# A nanobody against the C-terminal helix of a Rhizobium response regulator

The starting design was a nanobody that lay along the last helix of a response regulator receiver protein from Rhizobium.

Target: MPPDLRILIVEDEFFIATDLAQTLRDEGYAVAGPVPSVGEALMLIDEGTVAAAVLDIHLNDEHSYPVADHLARLGIPFLFLTSYVEADLPERFKNRPLISKLANVQAVVVVLQAFLT

Starting nanobody: QVQLVESGGGLVQAGGSLRLSCAASGSIASMKLLGWYRQAPGKQRELVAAINNRGKIYYADSVKGRFTLSRDNAKNTVYLQMNSLKPEDTAVYYCNVYDREAYWGQGTQVTVSS

The predicted pose of the binder on its target:
Amino acid sequence: MPPDLRILIVEDEFFIATDLAQTLRDEGYAVAGPVPSVGEALMLIDEGTVAAAVLDIHLNDEHSYPVADHLARLGIPFLFLTSYVEADLPERFKNRPLISKLANVQAVVVVLQAFLT
Amino acid sequence: QVQLVESGGGLVQAGGSLRLSCAASGSIASMKLLGWYRQAPGKQRELVAAINNRGKIYYADSVKGRFTLSRDNAKNTVYLQMNSLKPEDTAVYYCNVYDREAYWGQGTQVTVSS
Repeated sequence: MPPDLRILIVEDEFFIATDLAQTLRDEGYAVAGPVPSVGEALMLIDEGTVAAAVLDIHLNDEHSYPVADHLARLGIPFLFLTSYVEADLPERFKNRPLISKLANVQAVVVVLQAFLT
Repeated sequence: QVQLVESGGGLVQAGGSLRLSCAASGSIASMKLLGWYRQAPGKQRELVAAINNRGKIYYADSVKGRFTLSRDNAKNTVYLQMNSLKPEDTAVYYCNVYDREAYWGQGTQVTVSS
């Protein structure tokens, strides 16, 4: 990954966001955010330094789908995190990786490494 | 487009073994991620095992030590050796490869009876 490009984390749960950010930094990635909202995520993406993203499907007040749509439009790869057994992704996102928030964080790392090569 | 065909599923008693195969219609050597997911009724799809193009291998905690992911680039085939099977491993298993988009097989049923 180029040294000035970053992994965006969109997650409103403080401990999950912090743990994921630290794990990615330990793996040698720069992190954008974490941010807890669609609006903040879109602002970071528009800065032009985001190379890939990890998106919680459910944020406090909304779904992260508008962020995913923006990333798809820009050709920026992303994966979804979920804590829900019954999460139904819109058809347009069914080909995106989906990782449980309860899974070992190394599942996120193995997917992110594939995005950036 | 890459087509994937899984095989090797079936009914097996707990403690038994199965080997799943996934034949790809094109080269897997250049794929960025190869792996297996599973989905049991009423559960979300779970990544079981994956290898990326940097050589990192991931196994879900529930299968570590029992499942082994492997590949044969000459045959364009991905394998999942499943040993010491438990009823909790019962699911439809899906082969997955990723380049810039994910491609999925139709799945193969694995049923582990107690």

All structures and effects described here were computed from models of the interface, not measured. Residues are numbered sequentially along each chain, without an antibody numbering scheme.

CDR2 covered the helix: the binder's A50, N52, K56 and Y58 surrounded the target's V110, while its N53 and R54 reached the target's terminal T117. In CDR1, K32 and L33 rested on the target's A114. In CDR3, Y98 met the target's F115 and A102 its N95. Each variant was built on the best design so far, called the working design.

## The helix face under CDR3 and CDR2

With Y98I in CDR3, predicted affinity fell. The tyrosine had rested against the target's F115, whereas isoleucine only grazed the target's P97. The shorter, branched side chain probably could not span the gap that the ring had filled.

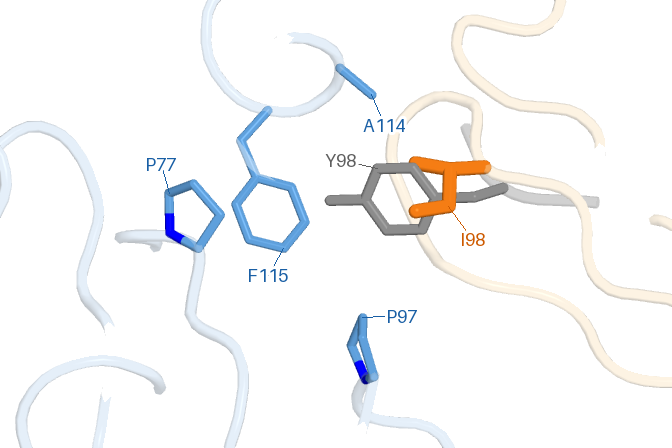
Binder mutation Y98I near target P97 and F115, with the old side chain gray, the new one orange and target residues blue. Here and below, any dashes link polar atoms that lie close in one sampled model; the text goes by what most predictions agree on, which may be fewer bonds.

R54Y with Y98N made a much poorer predicted binder. The model could not place it reliably, so its contacts were unknown. Either the loss of the ring beside the target's F115 or a rigid tyrosine beside its Q113 and T117 could have been responsible.

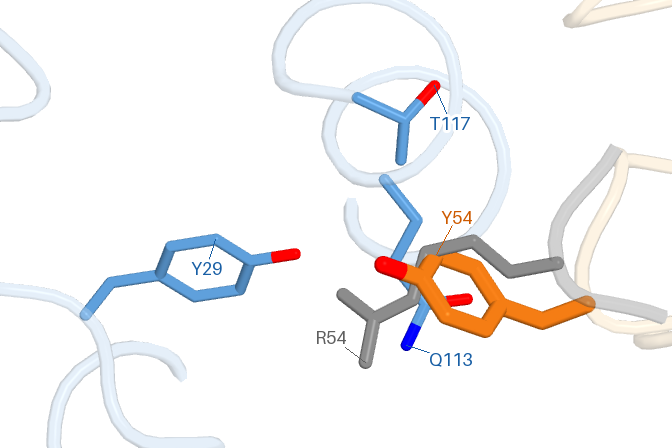
Binder mutation R54Y, with target Y29, Q113 and T117.

N52H in CDR2 was predicted to diminish binding sharply, and left no dependable pose. The asparagine had lain against the target's V110, hydrogen bonding to its backbone and to Q113. Histidine can also form hydrogen bonds, but its larger ring probably could not reproduce that geometry.

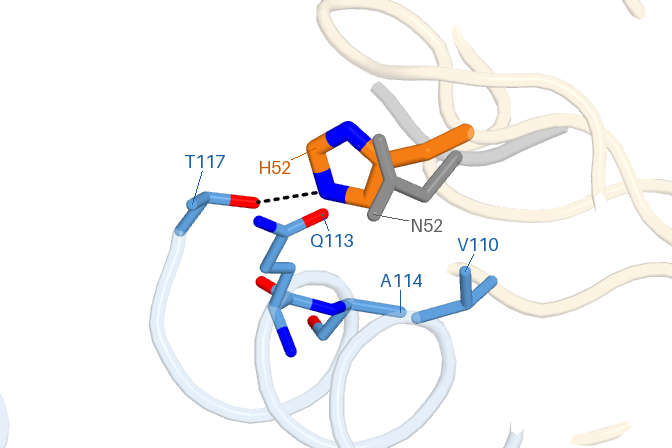
Binder mutation N52H, with target V110, Q113, A114 and T117.

Predicted affinity dropped steeply with R54E and Y58V. Glutamate scarcely reached the target's Q113 and T117, where arginine had packed. Valine kept the tyrosine's partners, target Q106, A107 and V110, though with less surface to offer. The binder's K56 also lost its hydrogen bond to the target's Q106, and its framework Q44 changed partners, suggesting a shifted fit that neither mutation alone could be blamed for.

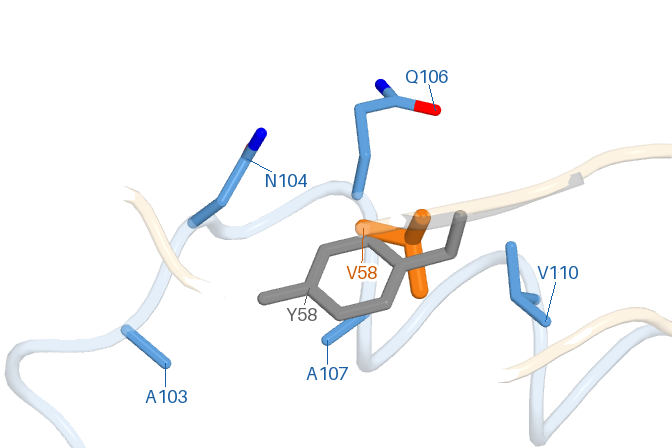
Binder mutation Y58V, with target Q106, A107 and V110.

## The edges of the interface

A102N in CDR3 increased predicted affinity and gave a new working design. Alanine had touched the target's N95, while asparagine lay against P97 in the same loop. The binder's L33 gained contact with target V110 and V111, and its Y98 with target A114, although its K56 left target Q113. The benefit may have come from closer seating on the helix's hydrophobic face.

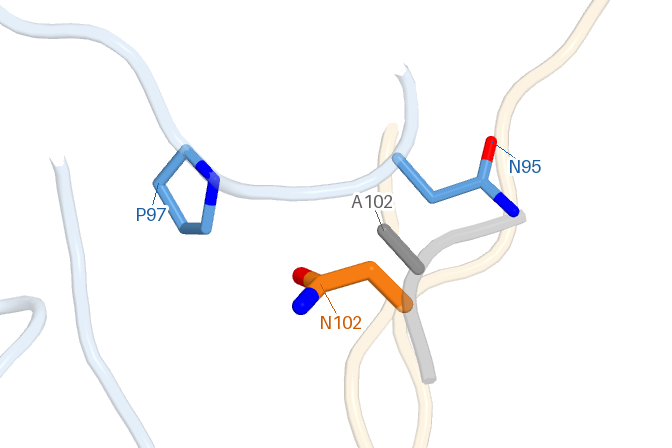
Binder mutation A102N, with target N95 and P97.

K56R with N102D was predicted to boost binding further, and both mutations were carried forward. Arginine kept the lysine's hydrogen bond to the target's Q106 and its packing on V109 and V110, adding a salt bridge to E27 and a hydrogen bond to Q113. Its broad guanidinium group suits several polar partners at once. Aspartate simply stayed against the target's P97, so the contacts pointed to arginine, although the two were not tested separately.

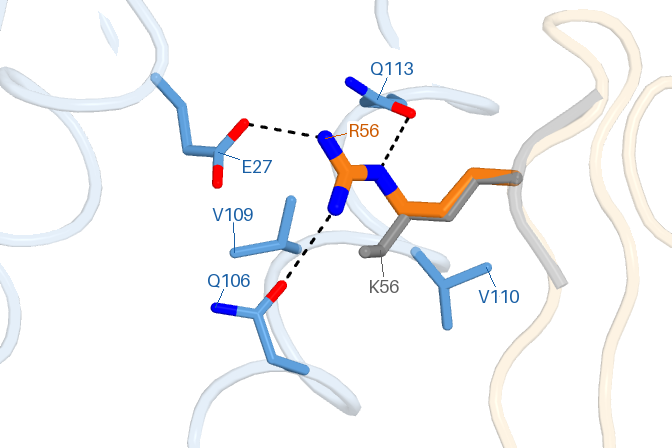
Binder mutation K56R, with target E27, Q106, V109, V110 and Q113.

## The helix end under CDR1 and CDR2

N52A with R54L was far less likely to bind, by the model, and had no reliable pose. Alanine could not supply the asparagine's hydrogen bonds to the target's V110 and Q113, while leucine replaced an arginine lying against the target's T117. The earlier N52H result made position 52 a plausible cause.

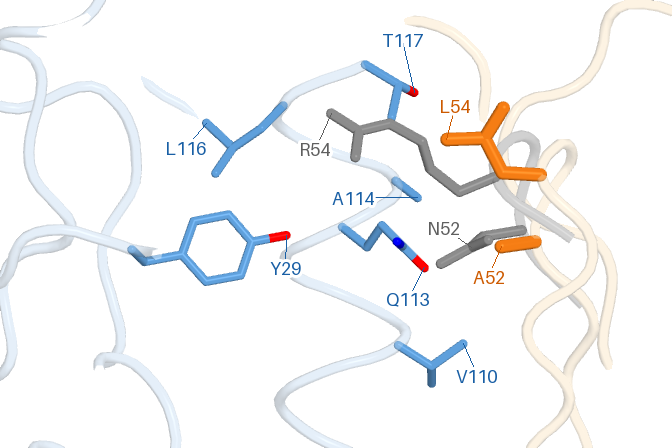
Binder mutations N52A and R54L, with target V110, Q113 and T117.

For K32M with R54L, predicted affinity decreased greatly, and the complex could not be modelled with confidence. The binder's K32 had packed against target A114 and T117 and hydrogen bonded to the T117 backbone. Methionine has similar reach but lacks the charged amine, which may matter at the end of the target chain.

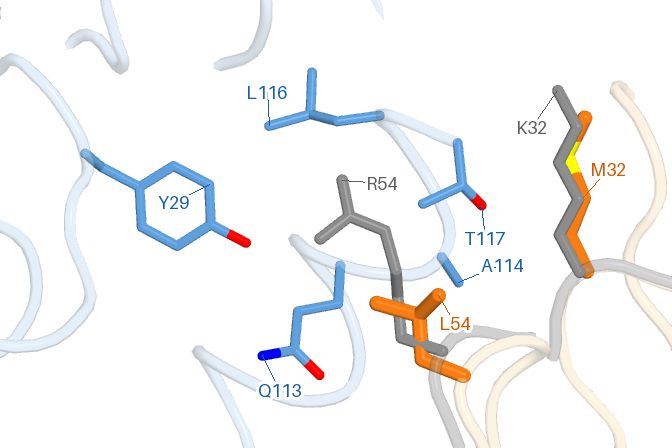
Binder mutations R54L and K32M, with target Q113, A114 and T117.

Pairing K32L with N52S also gave a far poorer predicted binder, with no settled placement. Leucine could not make the lysine's hydrogen bond to the target's T117, and serine was probably too short to link the target's V110 and Q113 as asparagine had.

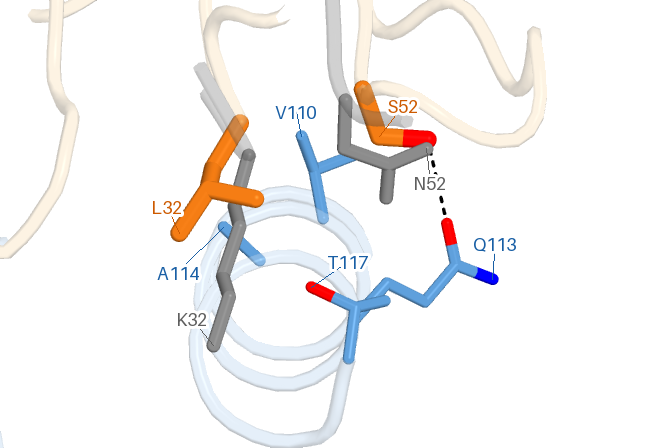
Binder mutations K32L and N52S, with target V110, Q113, A114 and T117.

## Along the hydrophobic stripe

Predicted affinity fell sharply with R56K and Y98K, and no convincing pose emerged. The first mutation removed the arginine that reached the target's E27, and the second put a charge where tyrosine had covered target A114 and F115. Earlier designs had docked with lysine at 56, so position 98 was the likelier cause.

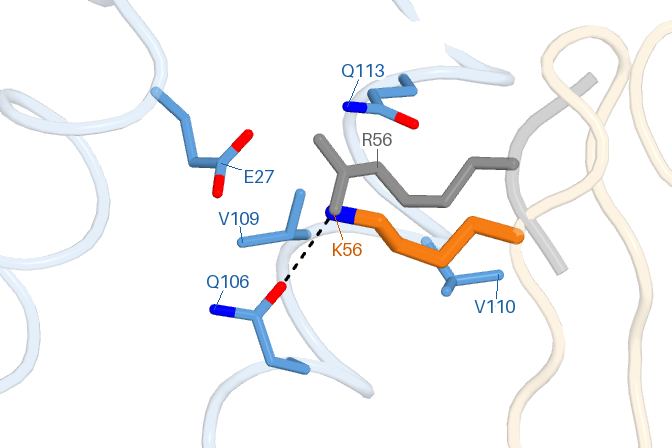
Binder mutation R56K, with target E27, Q106 and Q113.

K32R with Y58L was predicted to diminish binding severely, and the model found no clear arrangement. Arginine preserved the charge near the target's T117 but changed its shape, while leucine removed the flat ring spread over target Q106, A107 and V110. Their separate effects remained unknown.

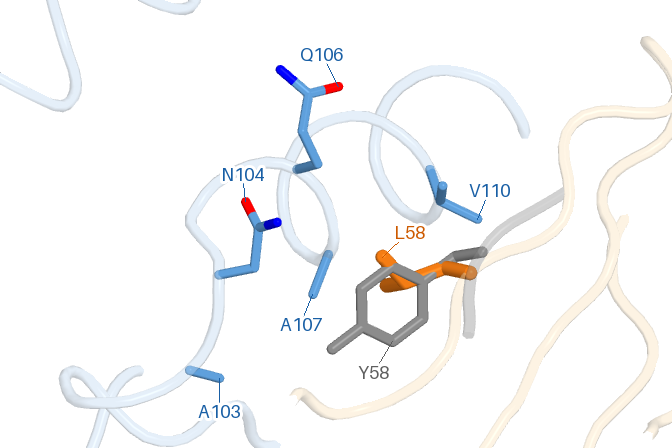
Binder mutation Y58L, with target Q106, A107 and V110.

The variant carrying L33F and Y98R was much less likely to bind, by the model, and its position was uncertain. Phenylalanine may have crowded the space that leucine filled against target V110, V111 and A114. Arginine again offered a charge to the nonpolar surface around the target's F115.

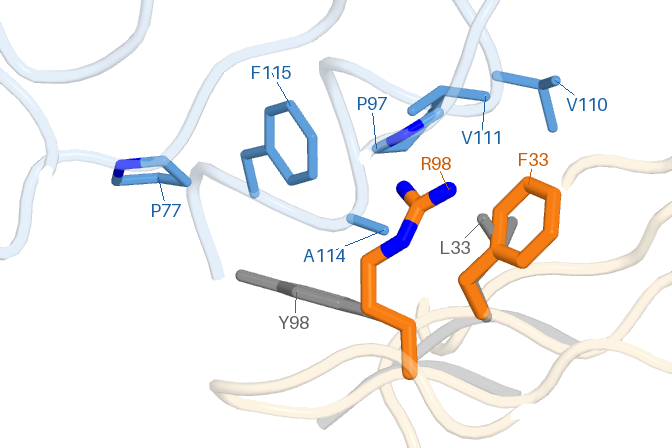
Binder mutations L33F and Y98R laid onto the earlier design's pose, with target V110, V111, A114 and F115.

K32N with L33I brought a large decrease in predicted affinity, again without a trustworthy pose. Asparagine may have fallen short of the target's T117, and isoleucine, branching nearer the backbone than leucine, may have fitted poorly against the target's V110 and V111.

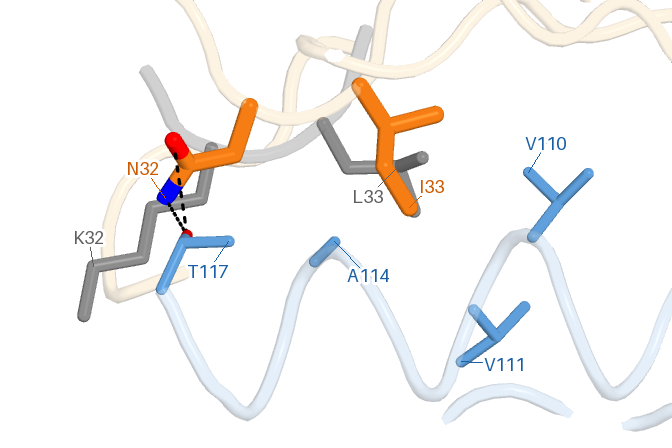
Binder mutations L33I and K32N, with target V110, V111, A114 and T117.

## The CDR2 loop over Q113 and T117

Predicted affinity rose with A29S and R54L, and this variant became the working design. The binder's residue 29, in CDR1, made no lasting target contact as either alanine or serine. Leucine at 54 packed against both target Q113 and T117, where the working design's arginine had met only T117. A compact aliphatic group may suit their carbon atoms, though an indirect effect of serine could not be excluded. The result also suggested that the two earlier R54L variants had suffered from their mutations at 52 and 32.

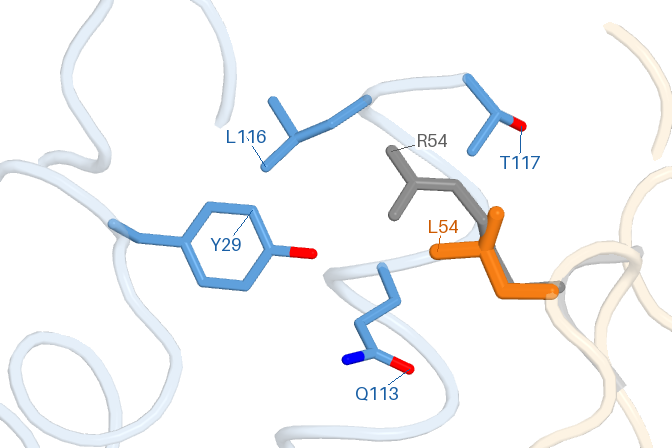
Binder mutation R54L, with target Y29, Q113, L116 and T117.

N52S with L54M was a far poorer predicted binder that the model could not dock reliably. Methionine retained a hydrophobic side chain for the target's Q113 and T117, but the asparagine bonded to the target's V110 backbone was gone. As with the other replacements at 52, that loss was a likely cause.

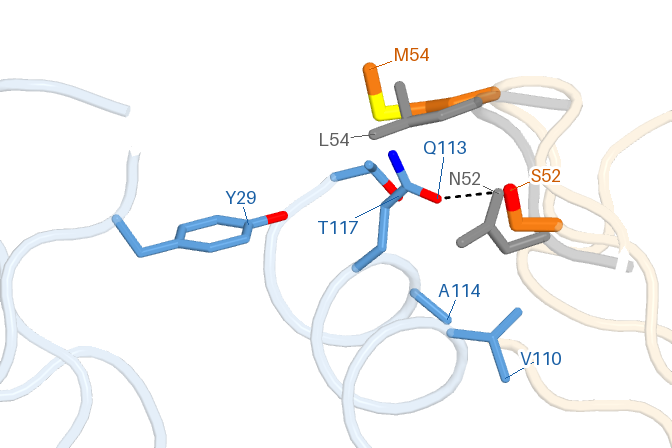
Binder mutations N52S and L54M, with target V110, Q113 and T117.

With N53E and R56I, predicted affinity decreased. Glutamate preserved the asparagine's hydrogen bond and packing with the target's T117. Isoleucine, however, only brushed target V110 and Q113, giving up the arginine's salt bridge to E27 and its hydrogen bonds, and the binder's A50 lost contact with target V110. These losses implicated position 56, without proving the glutamate harmless.

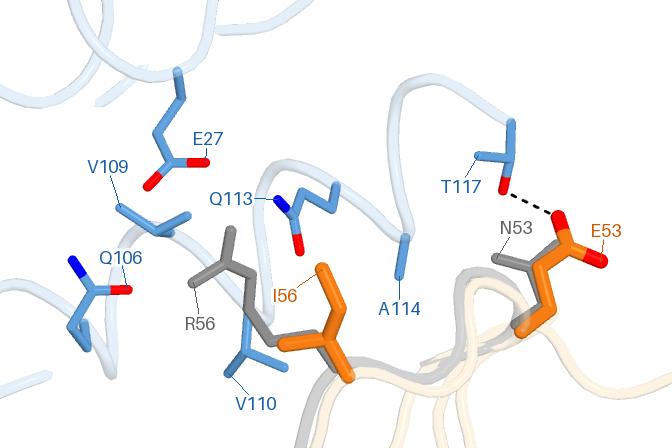
Binder mutations R56I and N53E, with target E27, Q106, Q113 and T117.

## What the target asks of a binder

The best design carried A29S, R54L, K56R and A102D relative to the start. It was a far better predicted binder, with a confidently modelled interface.

Final nanobody: QVQLVESGGGLVQAGGSLRLSCAASGSISSMKLLGWYRQAPGKQRELVAAINNLGRIYYADSVKGRFTLSRDNAKNTVYLQMNSLKPEDTAVYYCNVYDREDYWGQGTQVTVSS

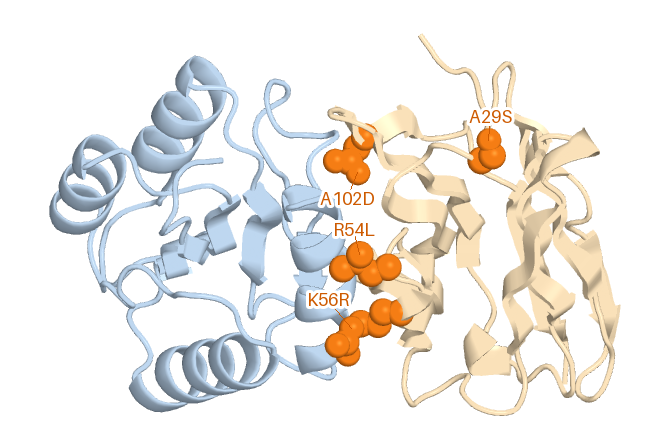
The final complex, with the target pale blue, the binder pale orange and side chains that differ from the start as orange spheres.

The predictions favored covering the target's hydrophobic stripe of A107, V110, V111, A114 and F115 with the binder's Y58, L33 and Y98. Around it they favored precisely placed polar groups: binder N52 for the target's V110 backbone and Q113, binder R56 for its E27, Q106 and Q113, and binder K32 and N53 for its T117. At the margins, the best models had leucine at binder position 54 and a small polar residue at 102, against the target's P97.

The predictions argued most directly against histidine at binder position 52 and isoleucine at 98. Every other variant that replaced N52 or Y98 also scored worse, as did all that altered K32, L33 or Y58 or gave up R56, although those mutations came in pairs and their individual costs remained uncertain.